Let's begin with a glutamate. It sits on a helix of our target, the bacterial PRD domain protein EF_0829/AHA_3910, and our starting antibody Fv surrounds it with arginines. Nobody has measured binding here: every structure and every effect I describe comes from a computational prediction.

Here is the target: MQLEDRLMILKEAGQIDEEVFTNVNKIIFMMKEEYNIELTEENGAMLVTHLSIALQRIKKGEIINQLDKEIFSQVKDNKFYKISEDIVNNIENLINVLIPFNEKVYIVMHLCALLEK

And here is the starting Fv: VH: QVQLQQSGPRLVRPSQTLSLTCAISGDSITNRFSSWSWIRQSPSRGLEWLGRTYYDGSLKNDYAVSVKSRITVNPDTSRNQFTLQLNSVTPEDTALYYCARRTIVRVGDTYVRRFYWGQGTLVTVSS VL: QSALTQPASVSGSPGQSITISCTGTSSNIGGYNLVNWYQQHPDKAPKVLLYEVSKRPSGVSSRFSGSKSGNTASLTISGLQAEDQADYHCSSLYEPEDRVFGGGTKLTVL

Predicted starting complex, target first:
Amino acid sequence: MQLEDRLMILKEAGQIDEEVFTNVNKIIFMMKEEYNIELTEENGAMLVTHLSIALQRIKKGEIINQLDKEIFSQVKDNKFYKISEDIVNNIENLINVLIPFNEKVYIVMHLCALLEK
Amino acid sequence: QVQLQQSGPRLVRPSQTLSLTCAISGDSITNRFSSWSWIRQSPSRGLEWLGRTYYDGSLKNDYAVSVKSRITVNPDTSRNQFTLQLNSVTPEDTALYYCARRTIVRVGDTYVRRFYWGQGTLVTVSS
Amino acid sequence: QSALTQPASVSGSPGQSITISCTGTSSNIGGYNLVNWYQQHPDKAPKVLLYEVSKRPSGVSSRFSGSKSGNTASLTISGLQAEDQADYHCSSLYEPEDRVFGGGTKLTVL
């Protein structure tokens, strides 16, 4: 299964709408072009799925209740934390969406794991 | 200080392969935050991005659709350089060819982009 | 033809402000905030003036500013100086081909 197939399945299942589908594809392309991160099903399925669902949740105005403080502590100390924050800021600017802090932390966690490989 | 030094023949016959080399000093071709491109410029078409190479755990290439069937960008990690090969050239491939580096560099608590260009090589395709 | 449309030439007098436009589509300028501007003097390599629409690299004067509205990006040069006489190019991210450029604008300082 290719990463594009994953996004199509999420859309056809009604978990994301056309706008989120389009924005995630733009993010995938931007990450490759601007950060040298080529996302594939093997390395990016979890990040792309989480990002897709998070963006749809944000669009609906739904709020994640709590951030796991242990997860935040581990992520904050990662050597790739700062560049992963920069990537999320560029995602916000690319798609004109403000991503709440609790959502950002989980996205940054996945980005740190990608950069460590 | 980063420098890009281009070399290669300036005259190529139609149907032959255009080959140019860009030698890198002050950075590594395997720096995962750097992207290494070939760009050309002609009076009729202006600036054209041709392709790039970069490292994300393995060496990757991206090519412009217009030249994808004819282009190869070859990174050479032992010599710290990258080569443009453009096959089956015609006079329409006559241009000033540049190699270029784009990189992400940390400055304090922020990241900025830095850009470096080779000196340019005018390549004429003519019989 | 260039994927992005720029005026062929623009002119201004010293001290004035001028604006150079770069128009594309929703597939490039309209779809991404990843527009670069380049200054090119005769017989020189292009120099990046702005990236990501409005960000200046180290060493670029604050007289150069950038913006985007819809499918059109704009480079504004304030306090025009003789040394600003050059060719100006724009570029944008474009999904099928990575990067696309405008045709270039020749700025003449009168």

I number each chain sequentially, without an antibody numbering scheme. That glutamate is target Glu34, salt-bridged to VH Arg102, VH Arg113 and VL Arg99. Its helical neighbors include Lys26, Phe29 and Glu33, and the loop that follows carries Asn36 and Glu38. Each mutant is built on, and compared with, the best design so far, which I call the current lead.

We start with VH F33D+R52H. Phe33, in CDR-H1, only grazes target Asn36, Phe80 and Ile83. Arg52, in CDR-H2, forms a salt bridge with target Glu33 and hydrogen bonds to Asn36 and the Lys32 backbone. Swap in this pair and the Fv ends up a far weaker binder in the prediction, with no reliable placement on the target. A shorter, mostly neutral histidine probably cannot sustain arginine's network, though the aspartate may share the blame.

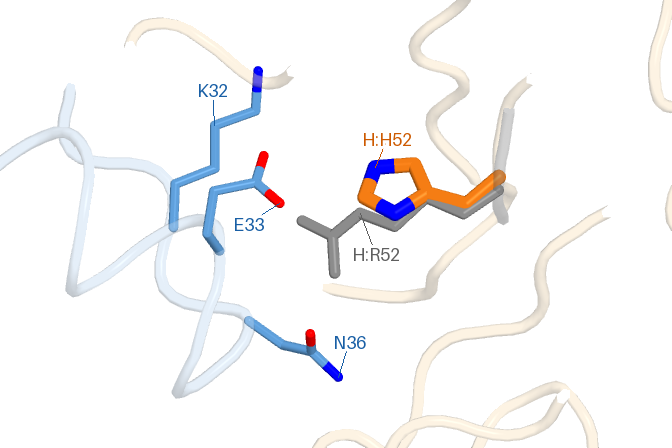
VH R52H, laid onto the earlier pose beside target Lys32, Glu33 and Asn36, with the old side chain gray, the new one orange and target residues blue. These views use one predicted model apiece and draw its polar contacts as dashes; the text counts only contacts that most of the models share.

Next is VH R32W + VL G31Y. Both old residues make backbone hydrogen bonds, Arg32 from CDR-H1 to target Asn36 and Gly31 from CDR-L1 to target Lys26. This complex is predicted to be far looser than the current lead's, and its geometry is uncertain. Bulky rings may disturb these close backbone approaches, but we cannot separate the two substitutions.

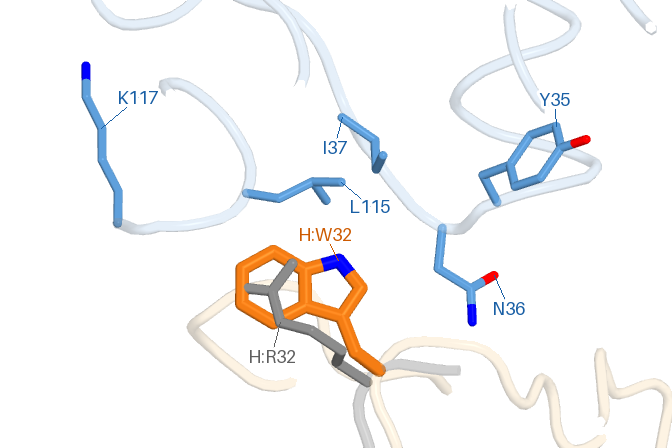
VH R32W with target Tyr35, Asn36, Ile37, Leu115 and Lys117.

Now take VL R99Y, which removes the CDR-L3 salt bridge to target Glu34. For this mutant, the predicted strength of binding persists. The tyrosine packs against target Glu33 and hydrogen bonds to it, while VH Arg52 loses some contacts. The gains plausibly offset the losses, and we keep the arginine.

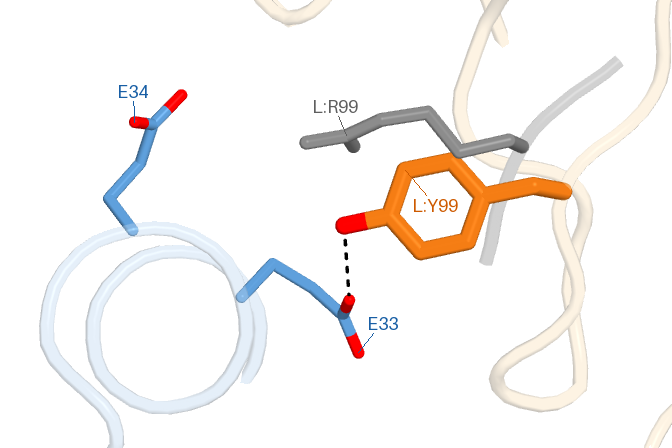
VL R99Y beside target Glu33 and Glu34.

What about VH S34L? This CDR-H1 serine makes a backbone hydrogen bond to target Asn36. Put in leucine and we end up with a much weaker predicted binder. There is no trustworthy pose to inspect, but I suspect a branched side chain lacks room so close to the target loop.

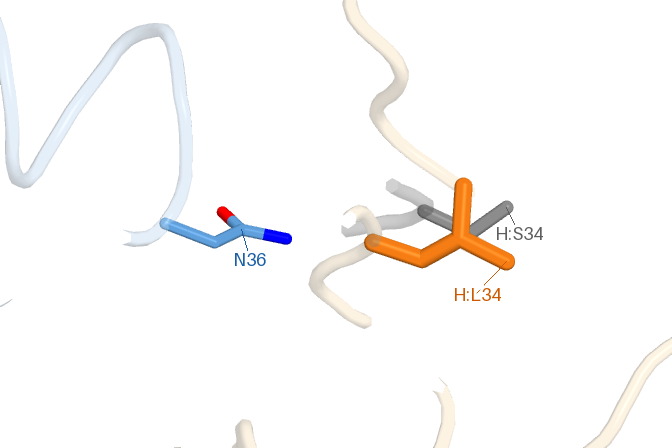
VH S34L, laid onto the earlier pose next to target Asn36.

In VH K60N + VL D98N, two charges go. Lys60, in CDR-H2, pairs with target Glu38, while Asp98, in CDR-L3, rests against the like-charged target Glu33. The modelled complex is about as tight as the current lead's, so neither substitution stays. VH Asn60 hardly reaches Glu38, which gains a hydrogen bond from VH Tyr54, and VL Asn98 still leans on Glu33. Losing an attraction and a repulsion may cancel, or neither may matter much.

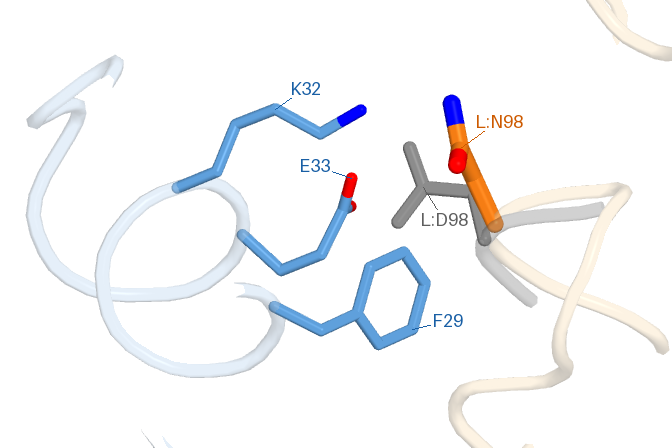
VL D98N with target Phe29, Lys32 and Glu33.

VH R32E reverses the charge of the residue whose backbone bond to target Asn36 we met earlier. For this mutant, the computed strength of binding shrinks. The bond survives, so the contacts do not explain the loss. Perhaps an acid is unwelcome near an already acidic site.

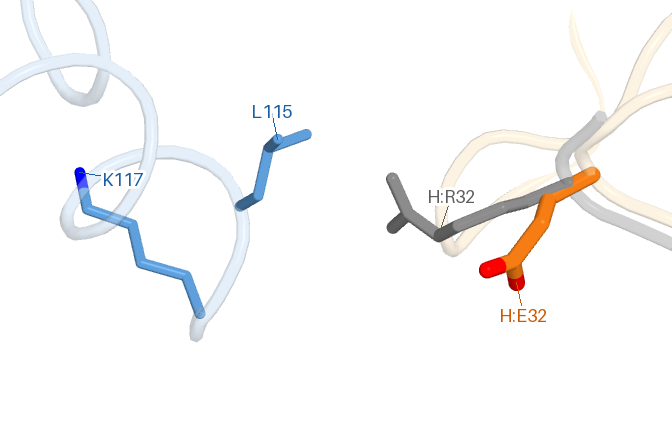
VH R32E near target Leu115 and Lys117.

Still working from the starting design, we come to VL L34F in CDR-L1, where leucine lies against target Glu34. Swap in phenylalanine and the Fv is predicted to bind more strongly. The ring keeps that contact and also reaches target Met30 and Asn90, so it probably fills space that leucine leaves open. This becomes the current lead.

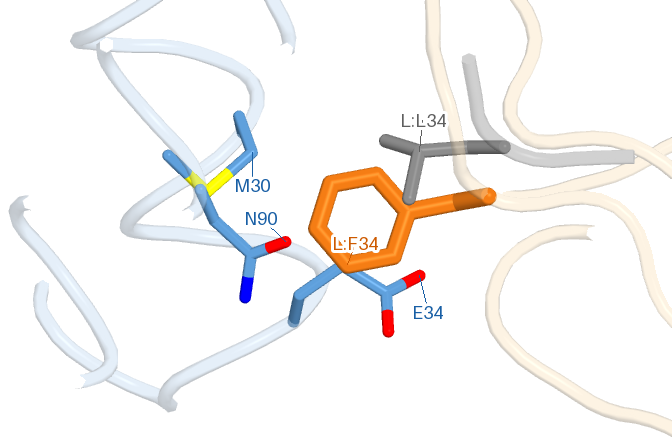
VL L34F among target Met30, Glu34 and Asn90.

To that we add VH Y54F+T103A. Tyr54, in CDR-H2, rests on target Asn36, and Thr103, in CDR-H3, has no lasting contact with the target. The resulting complex is expected to be tighter, and both substitutions carry forward. Phe54 touches target Lys32 as well as Asn36, while Ala103 stays out of contact. Dropping the hydroxyl may let the ring settle differently, or alanine may help shape its loop; this pair cannot tell us which.

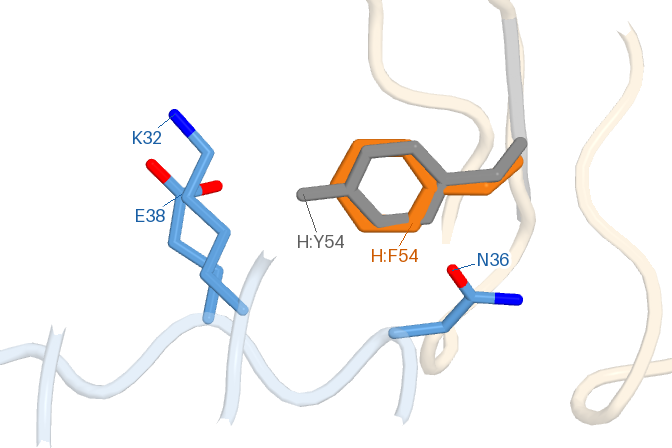
VH Y54F with target Lys32, Asn36 and Glu38.

VH R32H takes us back to the arginine with the backbone bond to target Asn36. Here the predicted strength of binding falls sharply. Histidine merely brushes target Lys26, and VH Arg113 loses its hold on target Glu34. Since glutamate also does poorly at this position, arginine's length or charge may help seat the Fv.

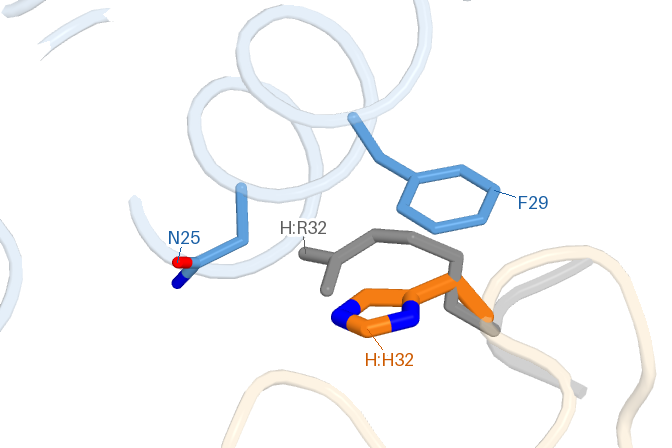
VH R32H, with the earlier binder laid onto the mutant's pose, near target Asn25 and Phe29.

Consider VL F34K+R99Y. Phe34 covers target Met30, Glu34 and Asn90, and Arg99 pairs with that same glutamate. The complex bearing these substitutions is modelled as far looser than the current lead's. Lysine touches target Glu34 and hydrogen bonds to Asn90 but gives up Met30, while tyrosine hydrogen bonds to Glu34. R99Y alone makes little difference in the starting design, so losing the phenylalanine ring is the likelier cause.

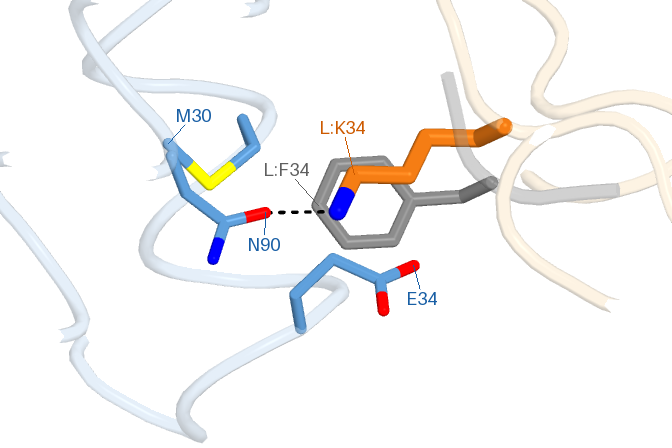
VL F34K among target Met30, Glu34 and Asn90.

Nearby in CDR-L1 is VL Y32L, replacing a tyrosine that lies across target Lys26, Phe29 and Leu94. Bring in leucine and the Fv ends up a weaker binder, by prediction. Leucine finds no stable contact, the pose shifts, and VL Asn33 and VH Arg113 lose hydrogen bonds to the target backbone. The broad ring seems to help hold the whole Fv in register.

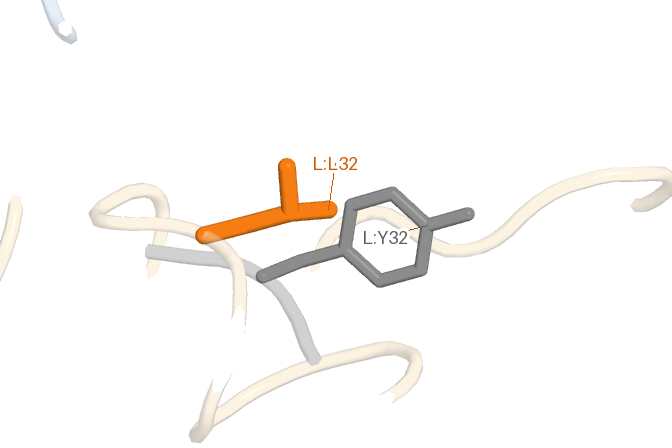
VL Y32L, with the earlier binder laid onto the mutant's pose.

Over in CDR-L3, we have VL Y94Q+D98G. Tyr94 only skims target Phe29, and Asp98 still presses against target Glu33. For this mutant, predicted binding grows stronger, making it the current lead. Gln94 and Gly98 both touch the target only lightly. Meanwhile VH Arg102 packs against target Glu34, and VH Arg113 leaves that glutamate for a hydrogen bond to target Tyr35 and a salt bridge with Asp86. Relieving repulsion may help, but the mutant containing D98N also removes that charge without a gain, so glycine's small size and flexibility, or the glutamine, could matter too.

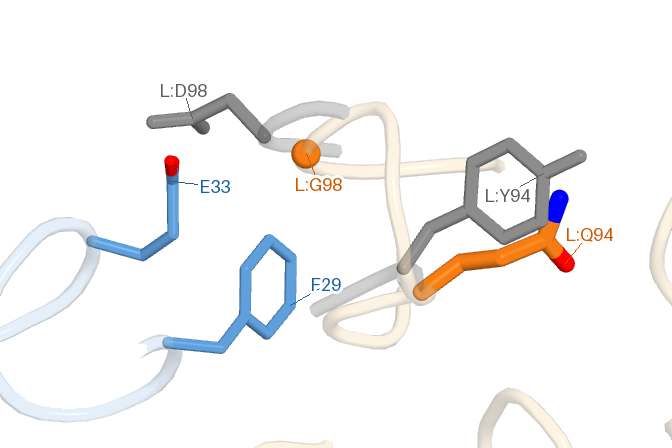
VL Y94Q+D98G beside target Phe29 and Glu33.

VH F54V trims the residue resting on target Lys32 and Asn36. The computed complex is about as tight as the current lead's, and phenylalanine stays. Valine keeps only the Asn36 contact. VH Arg52 gives up its salt bridge and its Asn36 bond while gaining a bond to the target Glu33 backbone, and VH Arg32 reaches the backbone of target Leu115. Apparently a ring is optional here, which cautions us against crediting the earlier gain to the Lys32 contact.

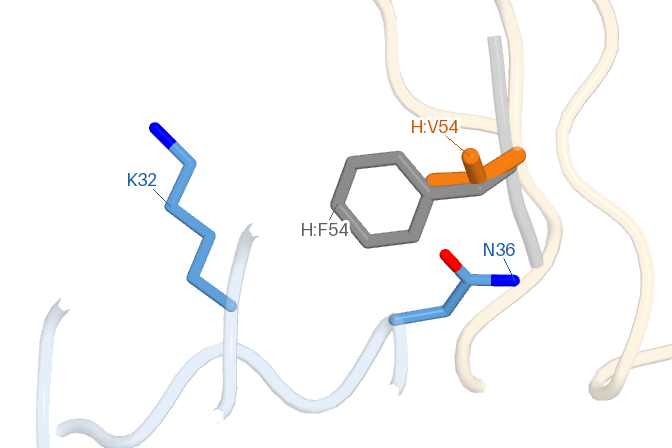
VH F54V with target Lys32 and Asn36.

Then there is VL E95N, at a CDR-L3 glutamate that lies against target Phe29. Swap in asparagine and the Fv is expected to bind much like the current lead, which we retain. Asparagine makes the same contact, suggesting that this packing does not need a charge.

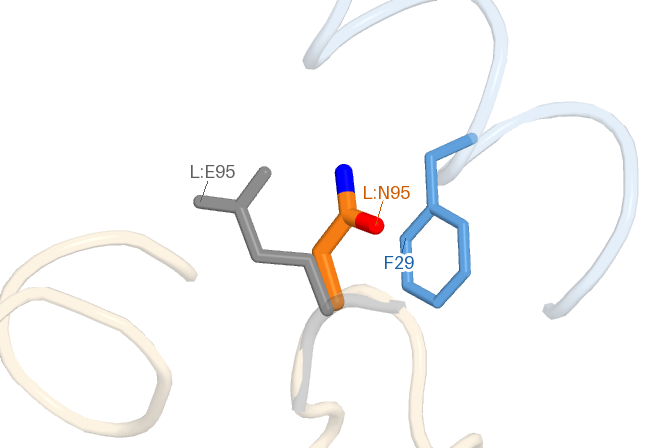
VL E95N next to target Phe29.

So our best design carries VH Y54F+T103A and VL L34F+Y94Q+D98G, and it is predicted to bind far more strongly than the start, with a confidently modelled interface.

Here is its sequence: VH: QVQLQQSGPRLVRPSQTLSLTCAISGDSITNRFSSWSWIRQSPSRGLEWLGRTFYDGSLKNDYAVSVKSRITVNPDTSRNQFTLQLNSVTPEDTALYYCARRAIVRVGDTYVRRFYWGQGTLVTVSS VL: QSALTQPASVSGSPGQSITISCTGTSSNIGGYNFVNWYQQHPDKAPKVLLYEVSKRPSGVSSRFSGSKSGNTASLTISGLQAEDQADYHCSSLQEPEGRVFGGGTKLTVL

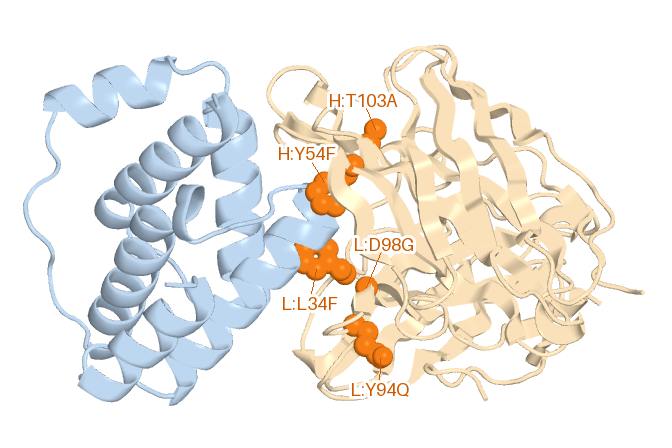
The whole final complex, with the target pale blue, the binder pale orange and side chains that differ from the start as orange spheres.

What does this target want, then? Against its helices, the predictions favor aromatic rings in CDR-L1: VL Tyr32 over target Lys26, Phe29 and Leu94, and VL Phe34 over Met30, Glu34 and Asn90. At target Asn36, they favor keeping VH Arg32 and the small VH Ser34. The best model meets target Glu33, Glu34 and Asp86 with VH Arg52, Arg102 and Arg113, respectively, though no mutant isolates those arginines. It also has glycine in place of an acid at VL position 98, a substitution judged only together with Y94Q.

There appears to be latitude at VH position 54 and VL positions 95 and 99. What the predictions tell us to avoid is replacing VH Arg32, crowding VH position 34, making the VH F33D+R52H pair, or trading either of those CDR-L1 rings for a non-aromatic side chain.